# Editing a minibinder against a MoaD/ThiS family protein

This site asks a binder to cover exposed hydrophobic side chains on a β-sheet and its loops while accommodating the charged and polar groups around them. Burying nonpolar surface is generally favourable, but a polar group stripped of water needs a new partner. The target is a MoaD/ThiS family protein from the TACK group, and the binder is a helical protein of 63 residues. However plausible they look, all structures and binding effects here are computed, not measured.

Target sequence: MPKVNVNYFANLRELMGVREEKYKVKEGTTLADLLLTHIPNKHPKVSERWKIQVFEIEGGEIKYERDGTPSLKYLVLINGISYTSIREGKKRPGLRYKLKDGDDISILPPVGGG

Starting binder: SELERVMATMPPQVRQIFLFLLKNKKEIDAGDPILIRLLRRFVKSNPEYSEYFYEVFPKVLNQ

Predicted starting complex, target first:
Amino acid sequence: MPKVNVNYFANLRELMGVREEKYKVKEGTTLADLLLTHIPNKHPKVSERWKIQVFEIEGGEIKYERDGTPSLKYLVLINGISYTSIREGKKRPGLRYKLKDGDDISILPPVGGG
Amino acid sequence: SELERVMATMPPQVRQIFLFLLKNKKEIDAGDPILIRLLRRFVKSNPEYSEYFYEVFPKVLNQ
Repeated sequence: MPKVNVNYFANLRELMGVREEKYKVKEGTTLADLLLTHIPNKHPKVSERWKIQVFEIEGGEIKYERDGTPSLKYLVLINGISYTSIREGKKRPGLRYKLKDGDDISILPPVGGG
Repeated sequence: SELERVMATMPPQVRQIFLFLLKNKKEIDAGDPILIRLLRRFVKSNPEYSEYFYEVFPKVLNQ
């Protein structure tokens, strides 16, 4: 089972009540699964506020991209690299990136007027 | 400025992360271990900008 670390900053530290935490996930778990399911399930009292802070919201619901993955307001890094820059061969998995043992995930607030 | 010019050459996501680290320079210099770990990983992953990272965060990155 992959074991990953999640780091929170700024308002997320207050919201989550911790600066970092570990997740054990089954093989094949994606970054999207971590953000949409594993993190909010561990913090049920703040799961709605997590959703509103981290995801783009449209009509009161998470806005989804054409590929079926959620639109993020926050920056997400995997081992110091934005998830959008990671490649599997010639394809970029984006939020369908499969988590690996030892991955260090950082969730950063947006910068500027967004 | 030279920093603004350099940031304009960065991919948008790289620039946003660097801006975040700049906004947290006080906490980084004060020794926040999670921010320092993020900074070190970010620097390692973006070696083409290494000179500028060391210029901005000399205390932490020269340890």

Each trial edits the parent, meaning the best design so far, and is compared with it. Target residues are always labelled as such; all others are the binder's.

## Q16->V + D32->Y + R37->K

Is the interaction with the target likely to be reinforced by Q16->V + D32->Y + R37->K?

No, it is predicted to be severely undermined. In the parent, Q16 rests against target L75 and D32 forms salt bridges with target R13 and R19. R37 hydrogen-bonds to target N7 and pairs with target E20 and D104. The variant cannot be placed reliably on the target. Lost charge pairing may contribute, but no single edit can be blamed.

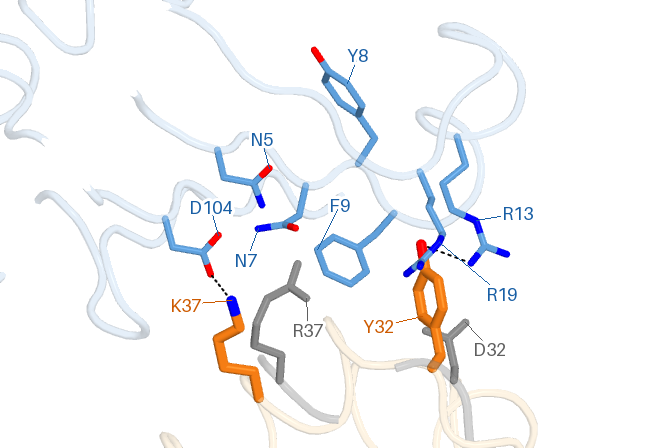
R37->K and D32->Y, with old side chains gray, new ones orange, and target residues including N7, R13, R19 and D104 blue. The close-ups each come from a single predicted structure, whose polar contacts are dashed; a bond that most other predictions lack is treated as absent in the text.

## F20->L

What's the verdict on F20->L?

Very unfavourable, with much weaker predicted binding. F20, on helix 2, lies against target F9, L108 and P109. With leucine, no dependable bound arrangement emerges, suggesting that this patch needs the size and shape of the phenyl ring.

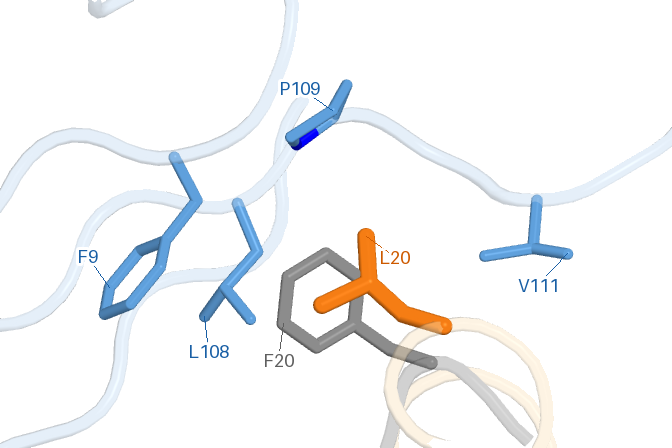
F20->L beside target F9, L108, P109 and V111.

## R41->S

Please excuse the basic question, but what does R41->S do to affinity?

It raises predicted affinity, and the edit is kept. R41, on helix 3, contacts target N79 and forms a salt bridge with target D104, whereas serine only grazes target N79 and G80. The contacts do not explain the gain, though confining a long, charged side chain may cost more than the bridge repays.

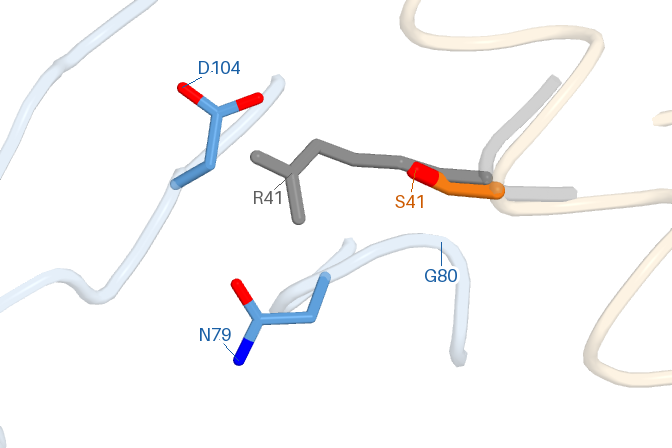
R41->S near target N79, G80 and D104.

## F20->D

So if I introduce F20->D, does binding go down?

Yes, predicted binding drops steeply. The parent's ring now meets target V111 as well as F9, L108 and P109, while the aspartate variant has no trustworthy placement. A short, charged side chain probably covers this nonpolar patch poorly and is costly to bury.

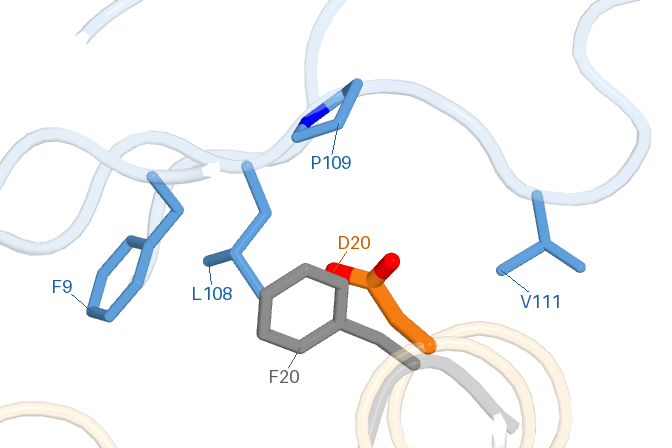
F20->D beside target F9, L108, P109 and V111.

## L19->Y

Is L19->Y affinity-enhancing, affinity-reducing or affinity-neutral?

It is predicted to be roughly neutral, so the parent keeps leucine. Both side chains reach from helix 2 to target V111, and the larger ring apparently adds little.

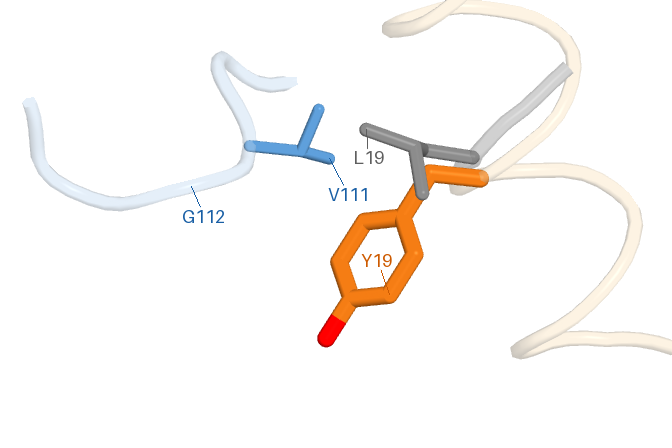
L19->Y next to target V111 and G112.

## I17->T

Is the I17->T variant a poorer binder than the parent?

No, it is predicted to be a better one and becomes the parent. Either residue at this helix 2 position sits against target L77, so the contacts leave the gain unexplained. A smaller, partly polar side chain may suit a spot that is also near target S82.

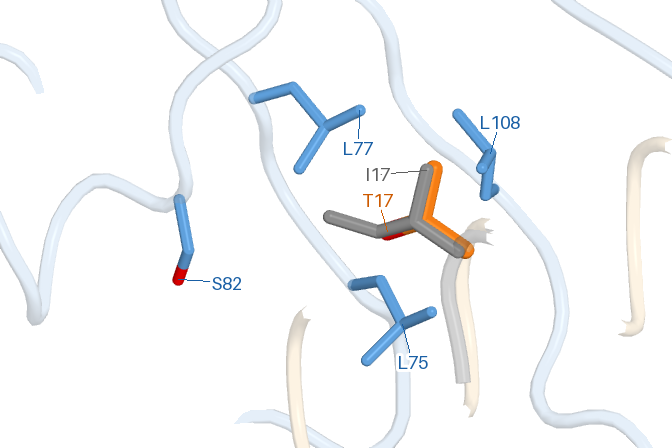
I17->T among target L75, L77, S82 and L108.

## F42->L

Is F42->L likely to reinforce the interaction?

No, it is expected to undermine it badly. F42, on helix 3, only brushes target G80. Leucine makes no lasting target contact, and Q16 loses its contact with target L75. The ring may therefore help position the binder's helices.

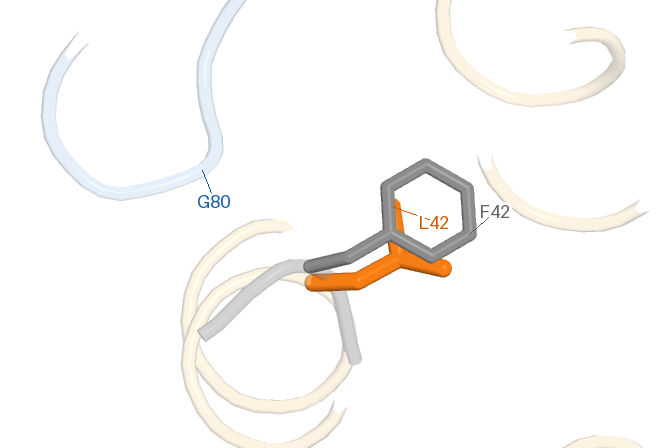
F42->L near target G80.

## R37->K

What's the verdict on R37->K alone?

Unfavourable, with weaker predicted binding. From helix 3, lysine keeps the hydrogen bond to target N7 and the salt bridges to target E20 and D104. With the partners unchanged, the cause may be geometry: arginine's broad guanidinium group can engage several groups more readily than lysine's amine.

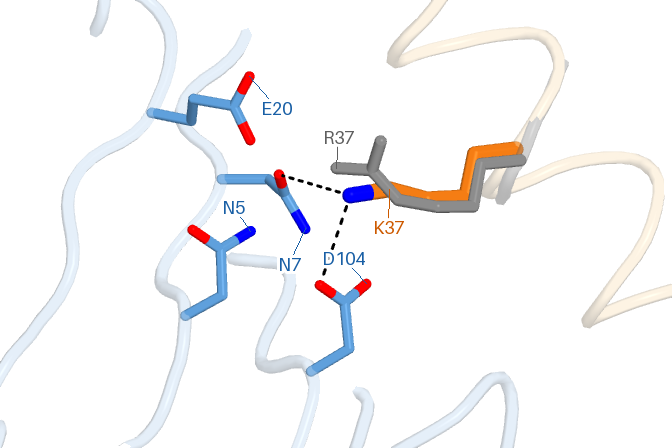
R37->K among target N5, N7, E20 and D104.

## I34->V

It may be a basic question, but what does I34->V do to affinity?

It reduces computed affinity. I34, on helix 3, nestles against target N7, F9, R19 and E20. Valine no longer reaches target R19, and F20 loses target V111. Isoleucine's extra carbon probably helps seat the binder.

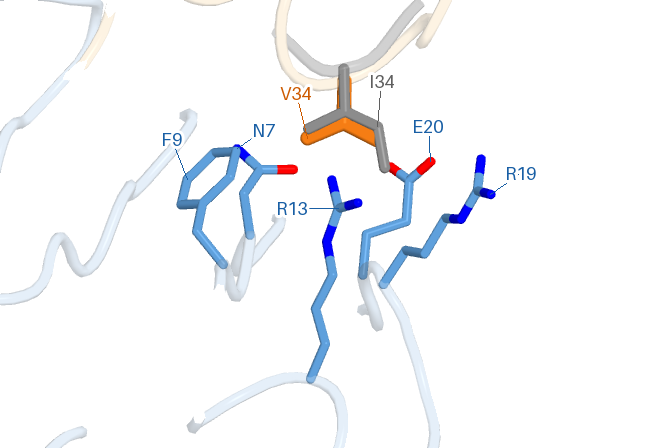
I34->V with target N7, F9, R13, R19 and E20.

## P12->K + F20->Y + S45->T

So if I introduce P12->K + F20->Y + S45->T, does binding go down?

Yes, modelled binding falls sharply, despite new hydrogen bonds. Y20 keeps the ring's contacts and bonds to the backbone of target A10. T45, on helix 3, stays against target I81 and bonds to the backbone of target G80. Position 12, on helix 2, has no persistent target contact either way. Burying a hydroxyl or losing proline's rigidity could be costly, but the effects cannot be separated.

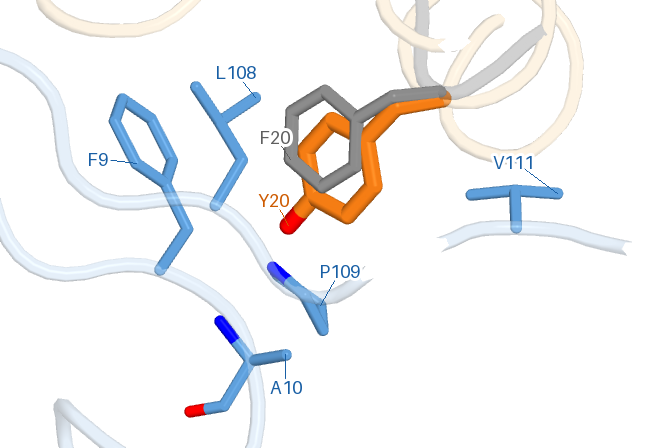
F20->Y with target F9, A10, L108, P109 and V111.

## Q13->D

How would you categorise Q13->D: affinity-enhancing, affinity-reducing or affinity-neutral?

Affinity-enhancing in the prediction, and it is carried forward. Q13, on helix 2, contacts target S82 and hydrogen-bonds to target S85. Aspartate lies against target L75 and S82 and hydrogen-bonds to target S82 and T84. Its short carboxylate seems to suit these loop hydroxyls, even though Q16 loses target L75, F20 loses target V111, and D32 loses its bridge to target R13.

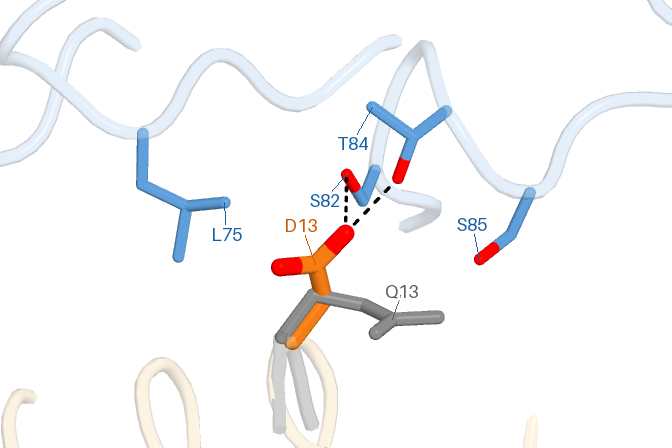
Q13->D beside target L75, S82, T84 and S85.

## L38->I

Is the L38->I variant a poorer binder than the parent?

Yes, it is predicted to be far poorer. L38, on helix 3, lightly touches target F9, L77, G80, S106 and L108, while isoleucine presses on just target F9 and S106. Branching nearer the backbone may spoil a broad, gentle fit.

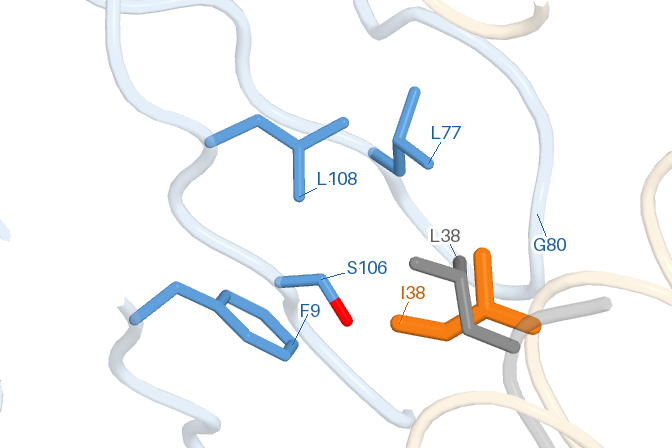
L38->I among target F9, L77, G80, S106 and L108.

## L3->M + S45->A + Y52->L

Is the interaction likely to be reinforced by L3->M + S45->A + Y52->L?

Yes, it is predicted to be reinforced, and all three edits join the parent. A45 contacts target I81 as serine does, and Q16 regains target L75. Positions 3 and 52, on helices 1 and 4, make no sustained target contact before or after. Alanine's preference for helices or altered packing within the binder could help, but no edit is isolated.

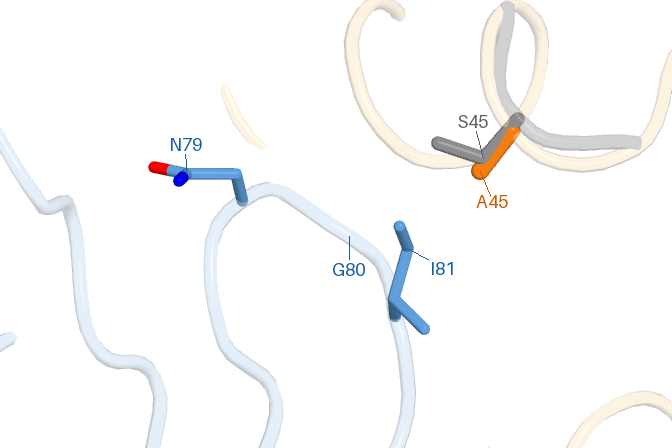
S45->A near target N79, G80 and I81.

## D13->E + F42->Y + N46->R

What's the verdict on D13->E + F42->Y + N46->R?

Strongly unfavourable, with far weaker computed binding. E13 still touches target S82 but leaves target L75, and trades the hydrogen bonds to target S82 and T84 for one to target S85. Y42 sits more firmly on target G80, while loop residue 46 shifts its faint contact from target G80 to S85. L38 settles onto target F9, but Q16 loses target L75 and V111, and T17 loses target L108. The interface appears to shift, and any of the edits could be responsible.

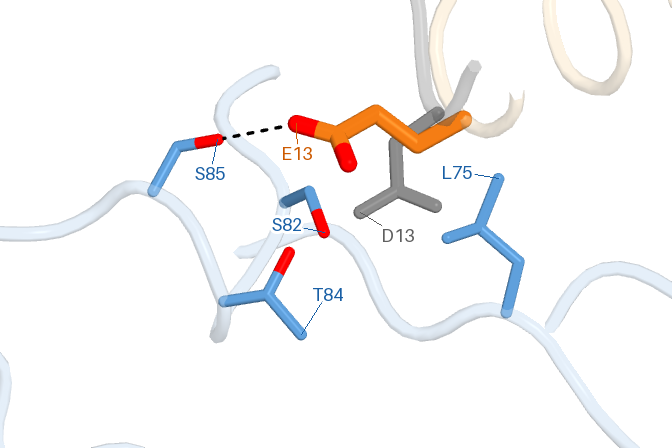
D13->E beside target L75, S82, T84 and S85.

## Q16->A

Forgive the simple question, but what does Q16->A do to affinity?

It leaves predicted affinity about the same, and glutamine stays. Q16 rests on target L75 and V111, which alanine only skims, so those contacts seem to contribute little on balance.

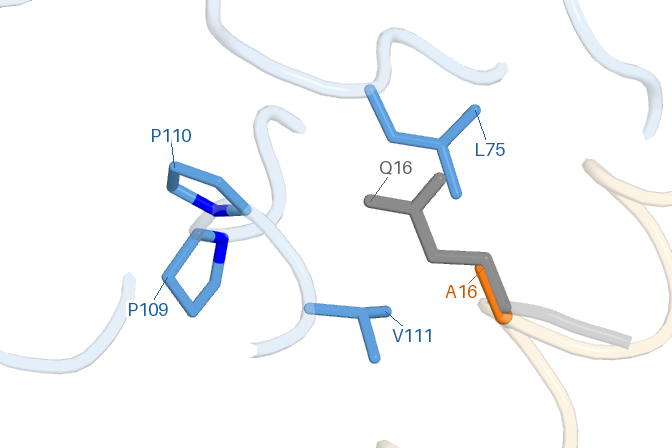
Q16->A with target L75, P109, P110 and V111.

## L19->F

So if I introduce L19->F, does binding go down?

No, it is expected to hold roughly steady, and the parent stands. Phenylalanine touches target V111 more lightly than leucine does. D13 gains a hydrogen bond to target S85 but loses its bond to target T84 and its contact with target L75. As with tyrosine, a ring seems tolerated without benefit.

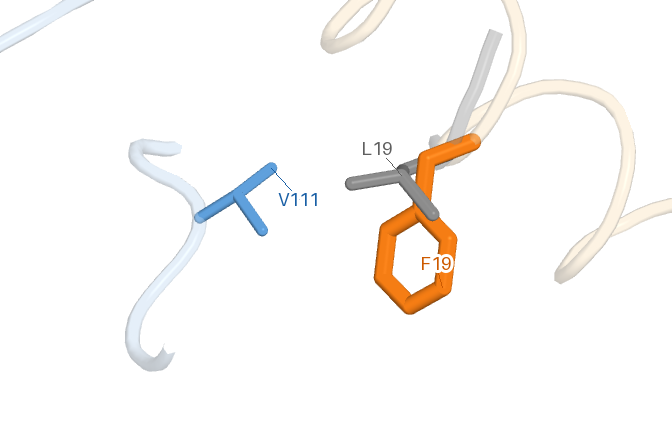
L19->F next to target V111.

## The best design

The best design of the series carries L3->M + Q13->D + I17->T + R41->S + S45->A + Y52->L. It is predicted to bind far better than the start, with a confidently modelled interface.

Final binder: SEMERVMATMPPDVRQTFLFLLKNKKEIDAGDPILIRLLRSFVKANPEYSELFYEVFPKVLNQ

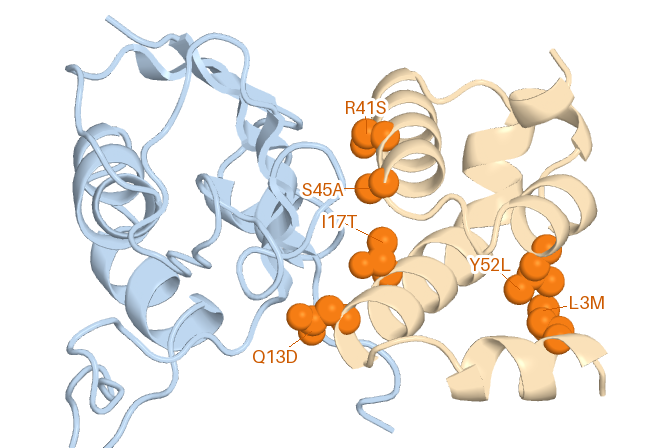
The final complex, with the target pale blue, the binder pale orange, and side chains that differ from the start as orange spheres.

## What does this target want from a binder?

The predictions favour a closely fitted hydrophobic centre: phenylalanine at 20 against target F9, L108 and P109, isoleucine at 34, and leucine at 38. L35 also covers target F9 but is untested. Phenylalanine is preferred at 42 despite its slight contact.

Around that centre, they favour arginine at 37 for target N7, E20 and D104, and aspartate at 13 for target S82 and T84. D32 pairs with target R19, though it is never edited alone. Smaller residues do well at 17 (threonine) and 41 (serine), while alanine at 45 is supported only as part of a group. Position 16 tolerates alanine, and 19 tolerates aromatic rings.

The predictions argue against leucine or aspartate at 20, leucine at 42, and even the conservative edits I34->V, R37->K and L38->I. They also caution against choosing a side chain merely because it adds a hydrogen bond or salt bridge.